# Minibinder variants against a Flavobacteriaceae PH domain-containing protein

The target was a PH domain-containing protein from Flavobacteriaceae.

Target sequence: METINVEIHTHDNEVDIAHKINAMELQNWINHLNYIKSEVSNLIVFYNVKSSENRLEQERLTQRFEMIQVDNEVILAQLNKFKASRDAIDECDNMQCDMTFIQEHETCRRMYLFHIDKYRKLKDTFFAALRSKMEELAKYA

Starting binder sequence: SKLNLSPKQWQKLLKEEIKEALKVFSDPSFVFNLSLFALEFFMYALKPQGMTEDEIFELFVEMLEEAFGDKFYNVFPTPQEFKDTYDKYFAN

Computed backbone of the complex, before any changes:
Amino acid sequence: METINVEIHTHDNEVDIAHKINAMELQNWINHLNYIKSEVSNLIVFYNVKSSENRLEQERLTQRFEMIQVDNEVILAQLNKFKASRDAIDECDNMQCDMTFIQEHETCRRMYLFHIDKYRKLKDTFFAALRSKMEELAKYA
Amino acid sequence: SKLNLSPKQWQKLLKEEIKEALKVFSDPSFVFNLSLFALEFFMYALKPQGMTEDEIFELFVEMLEEAFGDKFYNVFPTPQEFKDTYDKYFAN
Repeated sequence: METINVEIHTHDNEVDIAHKINAMELQNWINHLNYIKSEVSNLIVFYNVKSSENRLEQERLTQRFEMIQVDNEVILAQLNKFKASRDAIDECDNMQCDMTFIQEHETCRRMYLFHIDKYRKLKDTFFAALRSKMEELAKYA
Repeated sequence: SKLNLSPKQWQKLLKEEIKEALKVFSDPSFVFNLSLFALEFFMYALKPQGMTEDEIFELFVEMLEEAFGDKFYNVFPTPQEFKDTYDKYFAN
């Protein structure tokens, strides 16, 4: 029988695992909101470069994207602040301390998901408008 | 006049719009966002015609080199890594 020499770092319990999963999830949300920040800026530029037959509709969509940008910046700032505060998890010496961070993470999750749903619905409206513009361009009119 | 654009006509249109956008901005952040947005729009335009996501993705990949040149691969090492990123943000 072969003897397996395995070096195992066993530092995890259910709470430590939860904190590691939450750290990964939080970083994914931050990355996604940074993506949205850049995407909205680029969508506004791209849409405004194309000629528009309906200036009022274009301005209304732009205003809605600008509102998303404001919300996105507020949420991104809150997530980065929470990420920085998570350094203190290493100093937790009781379950109540750990649960405070886990509960704040859940609050961040709900805030993030609500924002993403709003943005997705706005993008669906934008895609309908963009499709119509591109179909007009295909006519060479 | 009424237009019913085929998948290949959509591909050609999107390819040209990507080329035009890259004349204005070509930094990695813009390329990252443009590529994901372009696939999302392509899905939006072609799914109603009965195409599967896999078929739409294959058609998108065909235009990558002409539309983006090497800039795409500076951001996404492979088309599969790009698709994984897309699925993370958009496909649920």

All structures and binding effects described here were computed, and none should be taken as an experimental measurement.

## Helices 2 and 5 and the binder's loops

Tyr44→Arg, in binder helix 2, greatly weakened predicted binding to the target. The tyrosine had lain against target Phe127, Ala128 and Arg131 and hydrogen-bonded to the Ala128 backbone. The variant could not be placed reliably, so its contacts were unknown. Giving up an aromatic ring while bringing a positive charge near target Arg131 was a plausible cause.

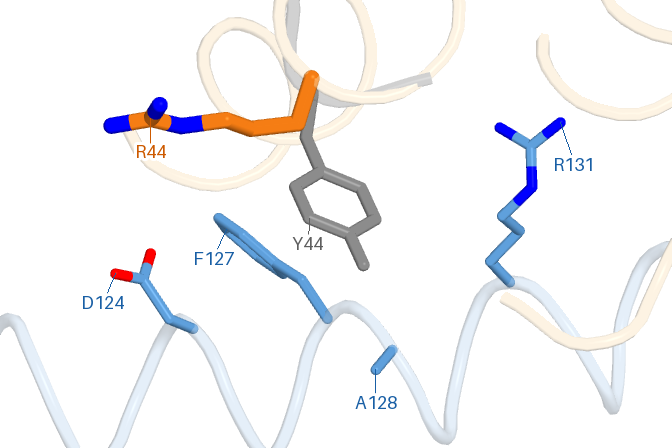
Tyr44→Arg laid onto the earlier design's pose, with the old side chain in gray, the new one in orange and target Asp124, Phe127, Ala128 and Arg131 in blue. In every panel, a dashed line is a polar contact in that particular model; a bond that most other predictions lack is treated as absent in the text.

Tyr89→Asp in binder helix 5 was expected to lower affinity. Neither residue touched the target consistently, although elsewhere binder Leu3 left target Lys139, and the backbone of binder Ala45 lost its hydrogen bond to target Arg131. Local contacts did not explain the result, and the starting design remained the current lead.

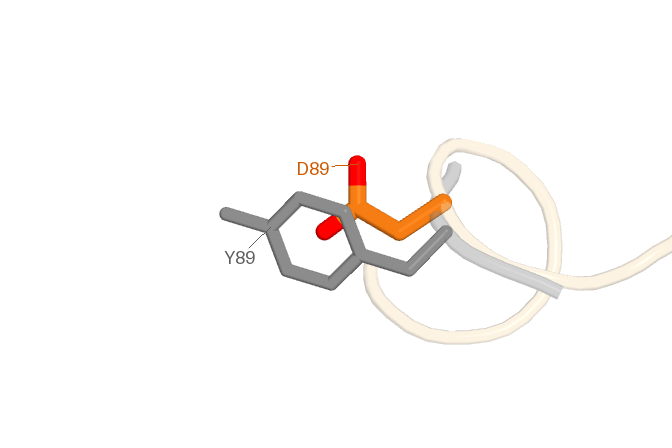
Tyr89→Asp, with the old binder laid onto the new pose and no target residue near enough to draw.

Phe25→Lys, in a loop, yielded a binder predicted to grip the target more firmly than the current lead. Lysine preserved the contact with target Val45 and added a hydrogen bond to target Asn42. Its hydrocarbon stem and terminal amine probably suited this boundary between nonpolar and polar surface. Binder Glu17 also reached target Met134, while binder Ala45 lost its bond to target Arg131. The edit was carried forward.

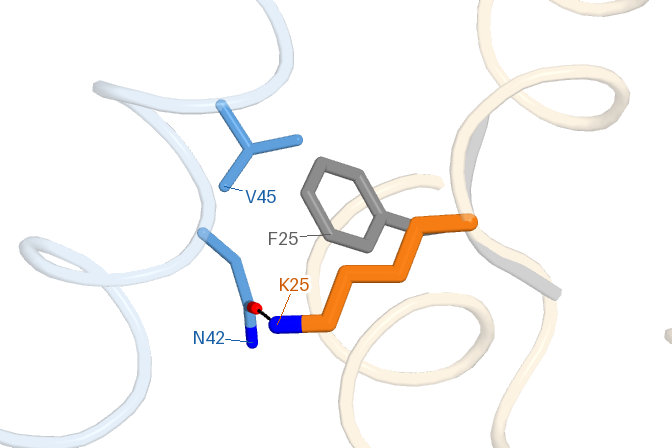
Phe25→Lys beside target Asn42 and Val45, with the old binder laid onto the new pose.

Following Leu3→Ile, in the binder's N-terminal loop, the modelled complex was about equally stable. Leucine had only grazed target Arg131, Glu135 and Lys139 in the current lead, whereas isoleucine settled against Lys139. This peripheral contact apparently mattered little, and leucine was retained.

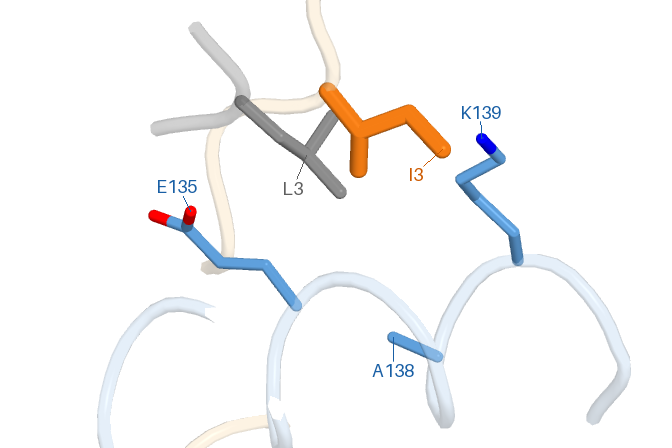
Leu3→Ile near target Glu135, Ala138 and Lys139.

## The contact face of helices 1 and 2

With Phe41→Leu in binder helix 2, predicted affinity decreased relative to the current lead. The ring had spanned target Phe127, Leu130, Arg131 and Met134, but leucine reached only Phe127. Among other shifts, binder Leu5 met target Met134 and binder Trp10 left target Glu135. The edit was dropped, though reduced contact alone need not have caused the decline.

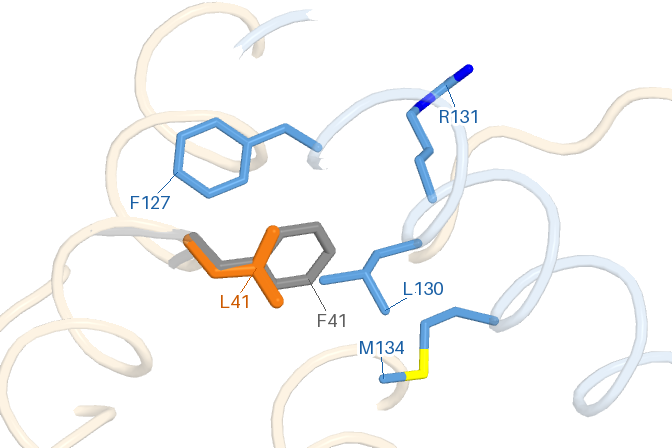
Phe41→Leu among target Phe127, Leu130, Arg131 and Met134.

Phe30→Gln, early in helix 2, weakened computed binding. Phenylalanine had covered target Asn42 and Val45, while glutamine merely brushed Asn42. Hydrogen bonds also disappeared from binder Lys25 to target Asn42, and from binder Ser29 and Asn33 to target Ser38. The ring may therefore have helped hold its polar neighbours in position, and it was kept.

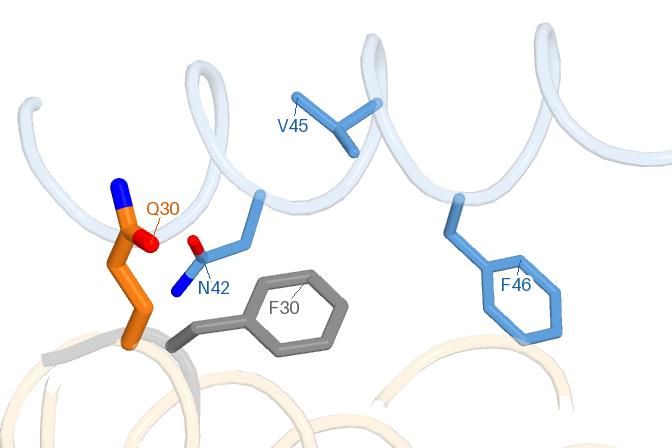
Phe30→Gln beside target Asn42, Val45 and Phe46.

Glu17→Val in binder helix 1 was expected to lower affinity. Glutamate had touched target Phe46 and Met134 and formed a salt bridge with Lys50; valine kept only the Phe46 contact. Nearby packing shifted, with binder Val24 gaining target Val45 and binder Ala21 losing target Phe46. Loss of the charge pair was a likely cost, and the current lead stood.

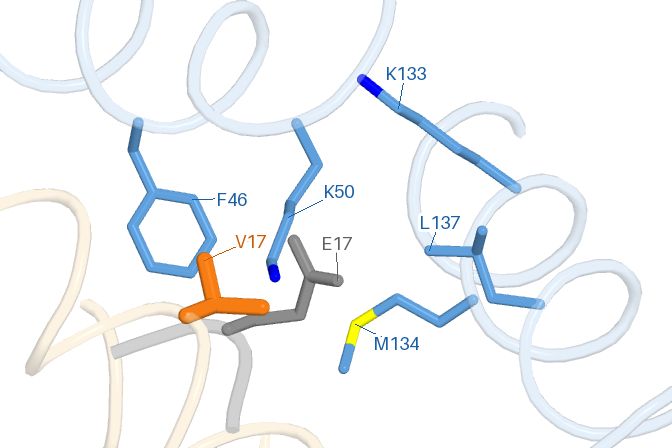
Glu17→Val with target Phe46, Lys50, Lys133, Met134 and Leu137.

Leu34→Phe, in helix 2, yielded a binder predicted to hold the target about as firmly as the current lead. Both side chains rested against target Phe46. The larger ring found no new partner, and binder Ser29 and Asn33 lost their hydrogen bonds to target Ser38. The edit was not adopted.

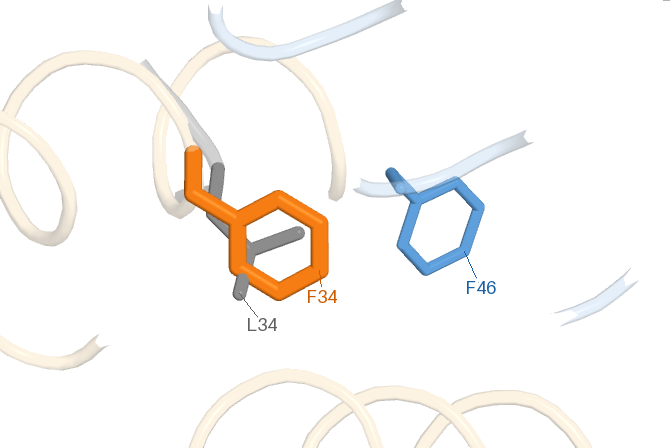
Leu34→Phe next to target Phe46.

Following Phe37→Met, in the middle of helix 2, the modelled complex was more stable. Phenylalanine had occupied a hydrophobic patch formed by target Leu43, Phe46, Phe126, Phe127 and Leu130. Methionine touched all but Leu130, and binder Phe30 now reached target Phe46 as well. A flexible thioether chain may have fitted this patch better than a rigid ring, letting the helix settle. This variant became the current lead.

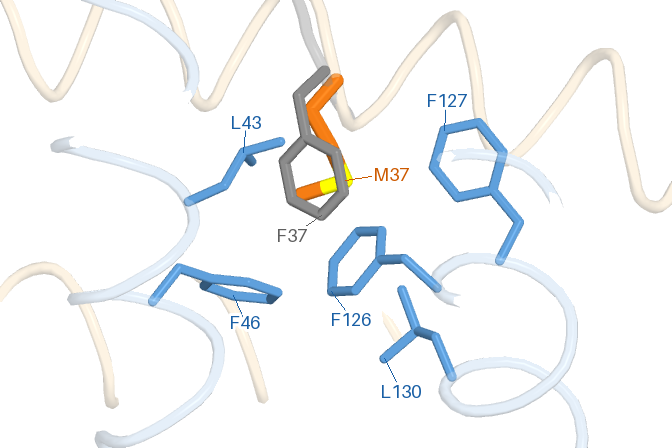
Phe37→Met among target Leu43, Phe46, Phe126, Phe127 and Leu130.

With Phe41→Ala on the binder, predicted affinity roughly matched that of the current lead. Like leucine, alanine touched only target Phe127, giving up Leu130, Arg131 and Met134. Binder Leu5 shifted from target Ala138 to Met134, and binder Tyr44 gained target Ala128. Since the smaller residue was tolerated, lost bulk could not by itself explain the leucine result. The presence of binder Met37 might have mattered, but the contacts left this unresolved. Phe41 stayed.

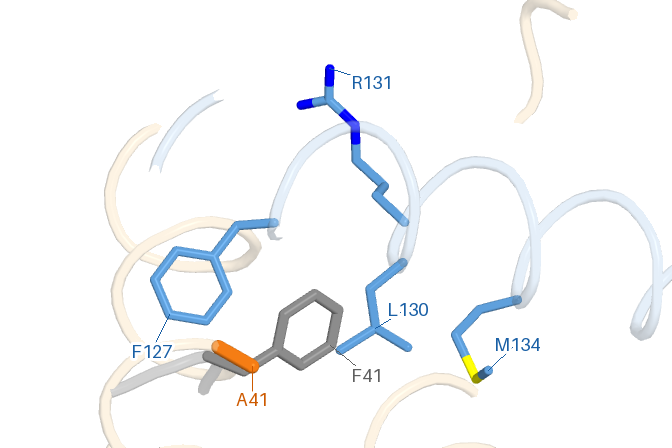
Phe41→Ala with target Phe127, Leu130, Arg131 and Met134.

## Charged and polar positions

Asn4→Asp, in the binder's N-terminal loop, left predicted binding essentially unchanged. Asparagine had made no lasting contact, whereas aspartate formed a salt bridge with target Arg131. An ion pair on a loop may barely repay the cost of shedding water and restricting motion. The edit was not kept.

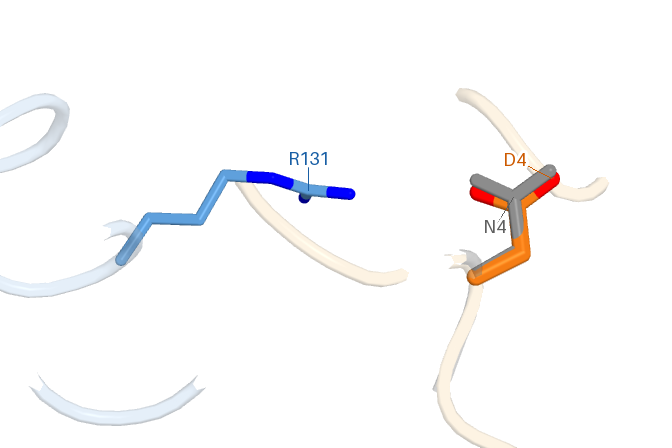
Asn4→Asp near target Arg131.

Glu17→Gln in binder helix 1 was expected to reduce affinity. In the current lead, glutamate formed salt bridges with target Lys50 and Lys133 and touched Phe46 and Met134. Glutamine stayed against Phe46 and hydrogen-bonded to its backbone, but lost the other partners. Because glutamine is similar in size yet neutral, this variant and the valine one together pointed to a need for negative charge. Glutamate was retained.

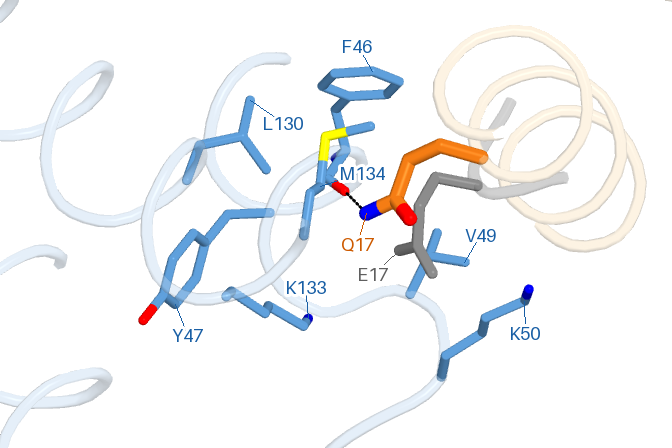
Glu17→Gln among target residues including Phe46, Lys50, Lys133 and Met134.

Ser29→Glu, near the start of helix 2, gave a binder with about the same predicted grip as the current lead. Serine had hydrogen-bonded to target Ser38 and Asn42, while glutamate bonded to and leaned on Ser38 alone. Binder Asn33 exchanged its bond to target Asn42 for one to the Ser38 backbone. Gains and losses seemed to cancel, and serine stayed.

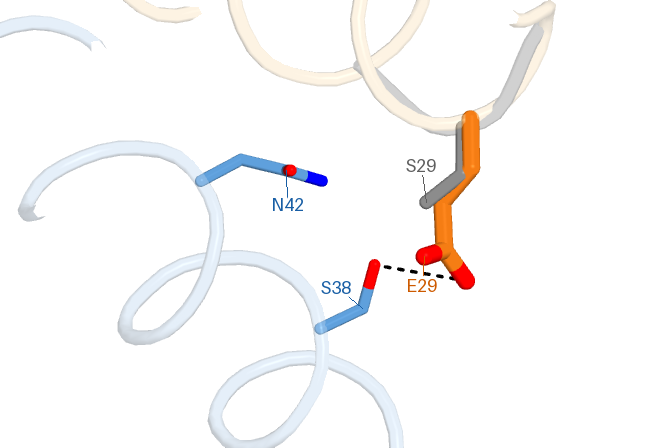
Ser29→Glu beside target Ser38 and Asn42.

## Along helix 1

Following Glu20→Asp in the binder, the computed complex was about as stable as before. Glutamate had lain against target Lys50, and the shorter aspartate added a salt bridge to it. Meanwhile, binder Leu5 lost target Glu135 and binder Glu17 lost target Met134. Another acid perhaps offered little to a lysine already paired with Glu17, and the current lead was unchanged.

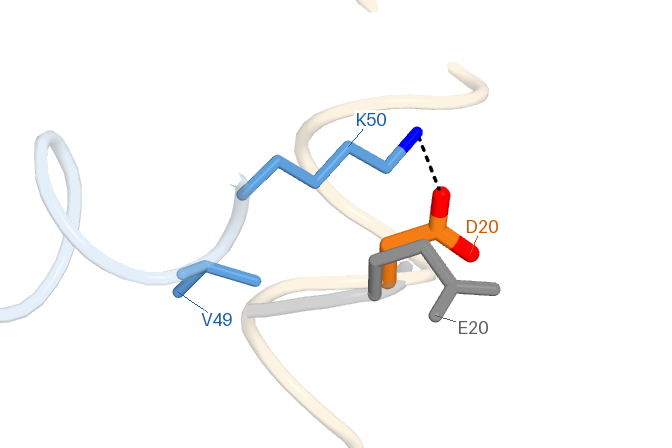
Glu20→Asp near target Val49 and Lys50.

With Ala21→Phe on the binder, predicted affinity fell far below that of the current lead. Both residues touched target Phe46, but with the ring in place, binder Leu14, Glu17 and Lys25 lost their packing against target Met134, Phe46 and Val45, respectively. The added bulk probably wedged helix 1 away from a surface that a methyl group had let it approach closely. Alanine was kept.

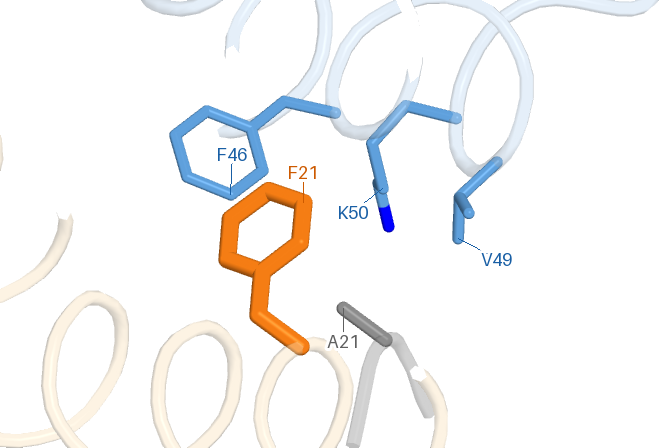
Ala21→Phe with target Phe46, Val49 and Lys50.

Trp10→Tyr, early in helix 1, strengthened predicted binding. Tryptophan had contacted target Arg131, Met134 and Glu135, and tyrosine gave up only Glu135. Binder Tyr44 gained contact with target Ala128 and a hydrogen bond to Arg131, while target Met134 gained binder Leu5 and lost binder Glu17. The smaller ring may have allowed its neighbours to seat more closely. The edit joined Lys25 and Met37 in the current lead.

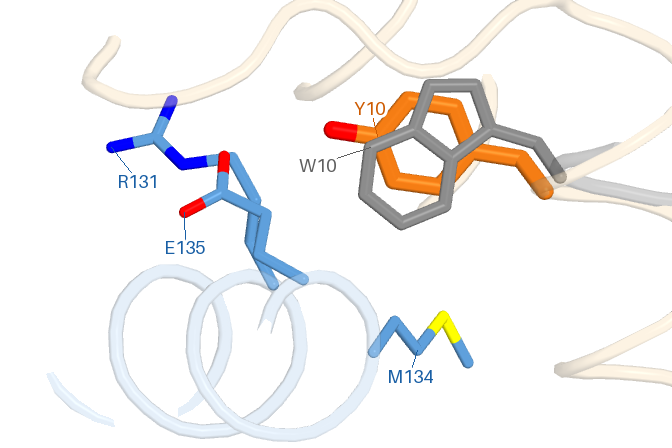
Trp10→Tyr beside target Arg131, Met134 and Glu135.

## Facing the target helix from Tyr35 to Phe46

Leu34→Ile in binder helix 2 was expected to leave affinity largely intact. Isoleucine met target Phe46, as leucine and phenylalanine had done. The position thus appeared to accept hydrophobic side chains of several shapes, and leucine remained.

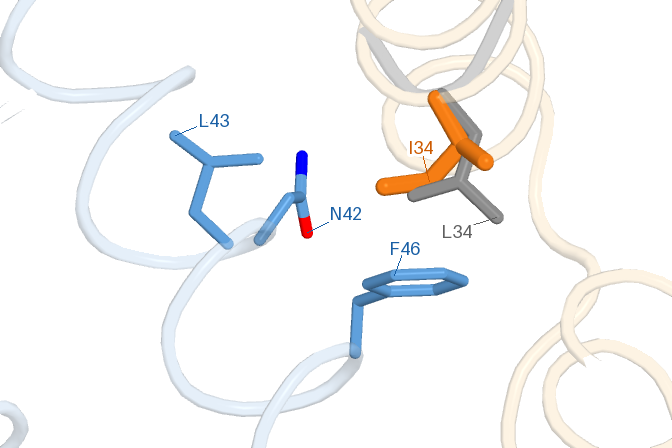
Leu34→Ile near target Asn42, Leu43 and Phe46.

Tyr89→Val, in helix 5, yielded a binder modelled to grip about as firmly as the current lead. Tyr89 by now rested on target Tyr35, and valine did likewise, although binder Phe90 lost that contact. Set beside the aspartate variant, made in an earlier background, this suggested that losing the ring was more tolerable than adding a charge. The edit was not adopted.

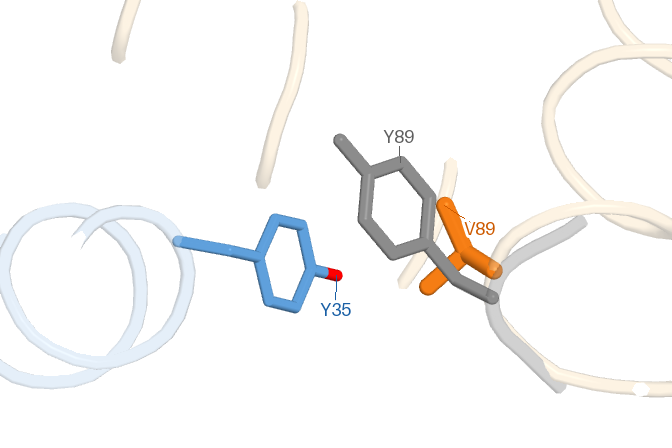
Tyr89→Val next to target Tyr35.

Following Ser29→Glu, now in the binder carrying Tyr10, the predicted complex was again about equally stable. Glutamate engaged target Ser38 and gave up serine's bonds to Asn42, and binder Asn33 again switched from target Asn42 to the Ser38 backbone. The exchange appeared neutral in both backgrounds, and serine was retained.

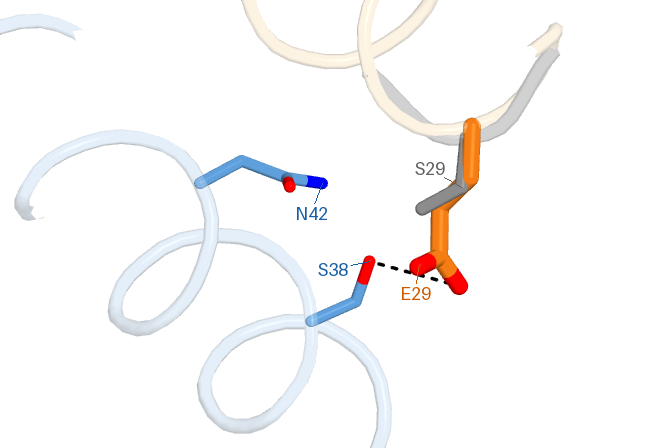
Ser29→Glu with target Ser38 and Asn42.

## The whole interface

The best design combined Trp10→Tyr + Phe25→Lys + Phe37→Met. Its predicted binding was far better than that of the starting design, and its interface was modelled with confidence.

Final binder sequence: SKLNLSPKQYQKLLKEEIKEALKVKSDPSFVFNLSLMALEFFMYALKPQGMTEDEIFELFVEMLEEAFGDKFYNVFPTPQEFKDTYDKYFAN

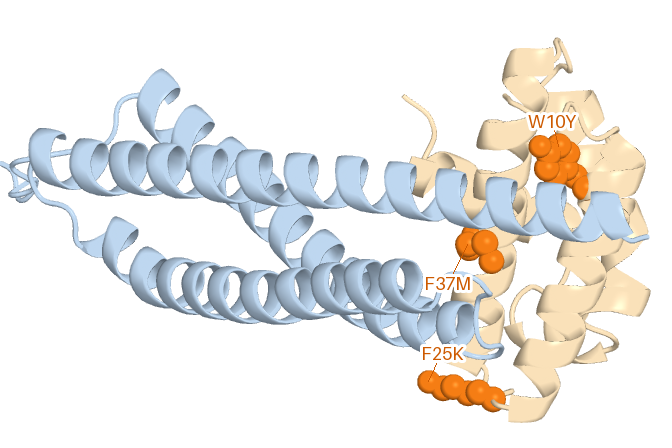
The whole final complex, with the target in pale blue, the binder in pale orange and side chains that differ from the start as orange spheres.

The predictions favored a hydrophobic face on binder helix 2, with flexible Met37 against target Leu43, Phe46, Phe126 and Phe127. They preferred aromatic residues on either side of it: Phe30 over target Asn42, Val45 and Phe46, and Tyr44 beside target Phe127 and Arg131. On binder helix 1 they favored tyrosine over tryptophan at position 10, a negative charge at 17 for target Lys50 and Lys133, and a small residue at 21 opposite target Phe46. At loop position 25 they favored a long side chain with a hydrogen-bonding tip, serving both target Val45 and Asn42.

The predictions argued most strongly against arginine at binder position 44 and a bulky ring at 21, and also against neutral residues at 17, glutamine at 30 and aspartate at 89. Position 41 remained ambiguous, with leucine unfavorable in one background and alanine tolerated in another. Binder positions 3, 4, 20, 29 and 34 accepted the edits tried, but even new salt bridges at 4 and 20 brought no predicted gain.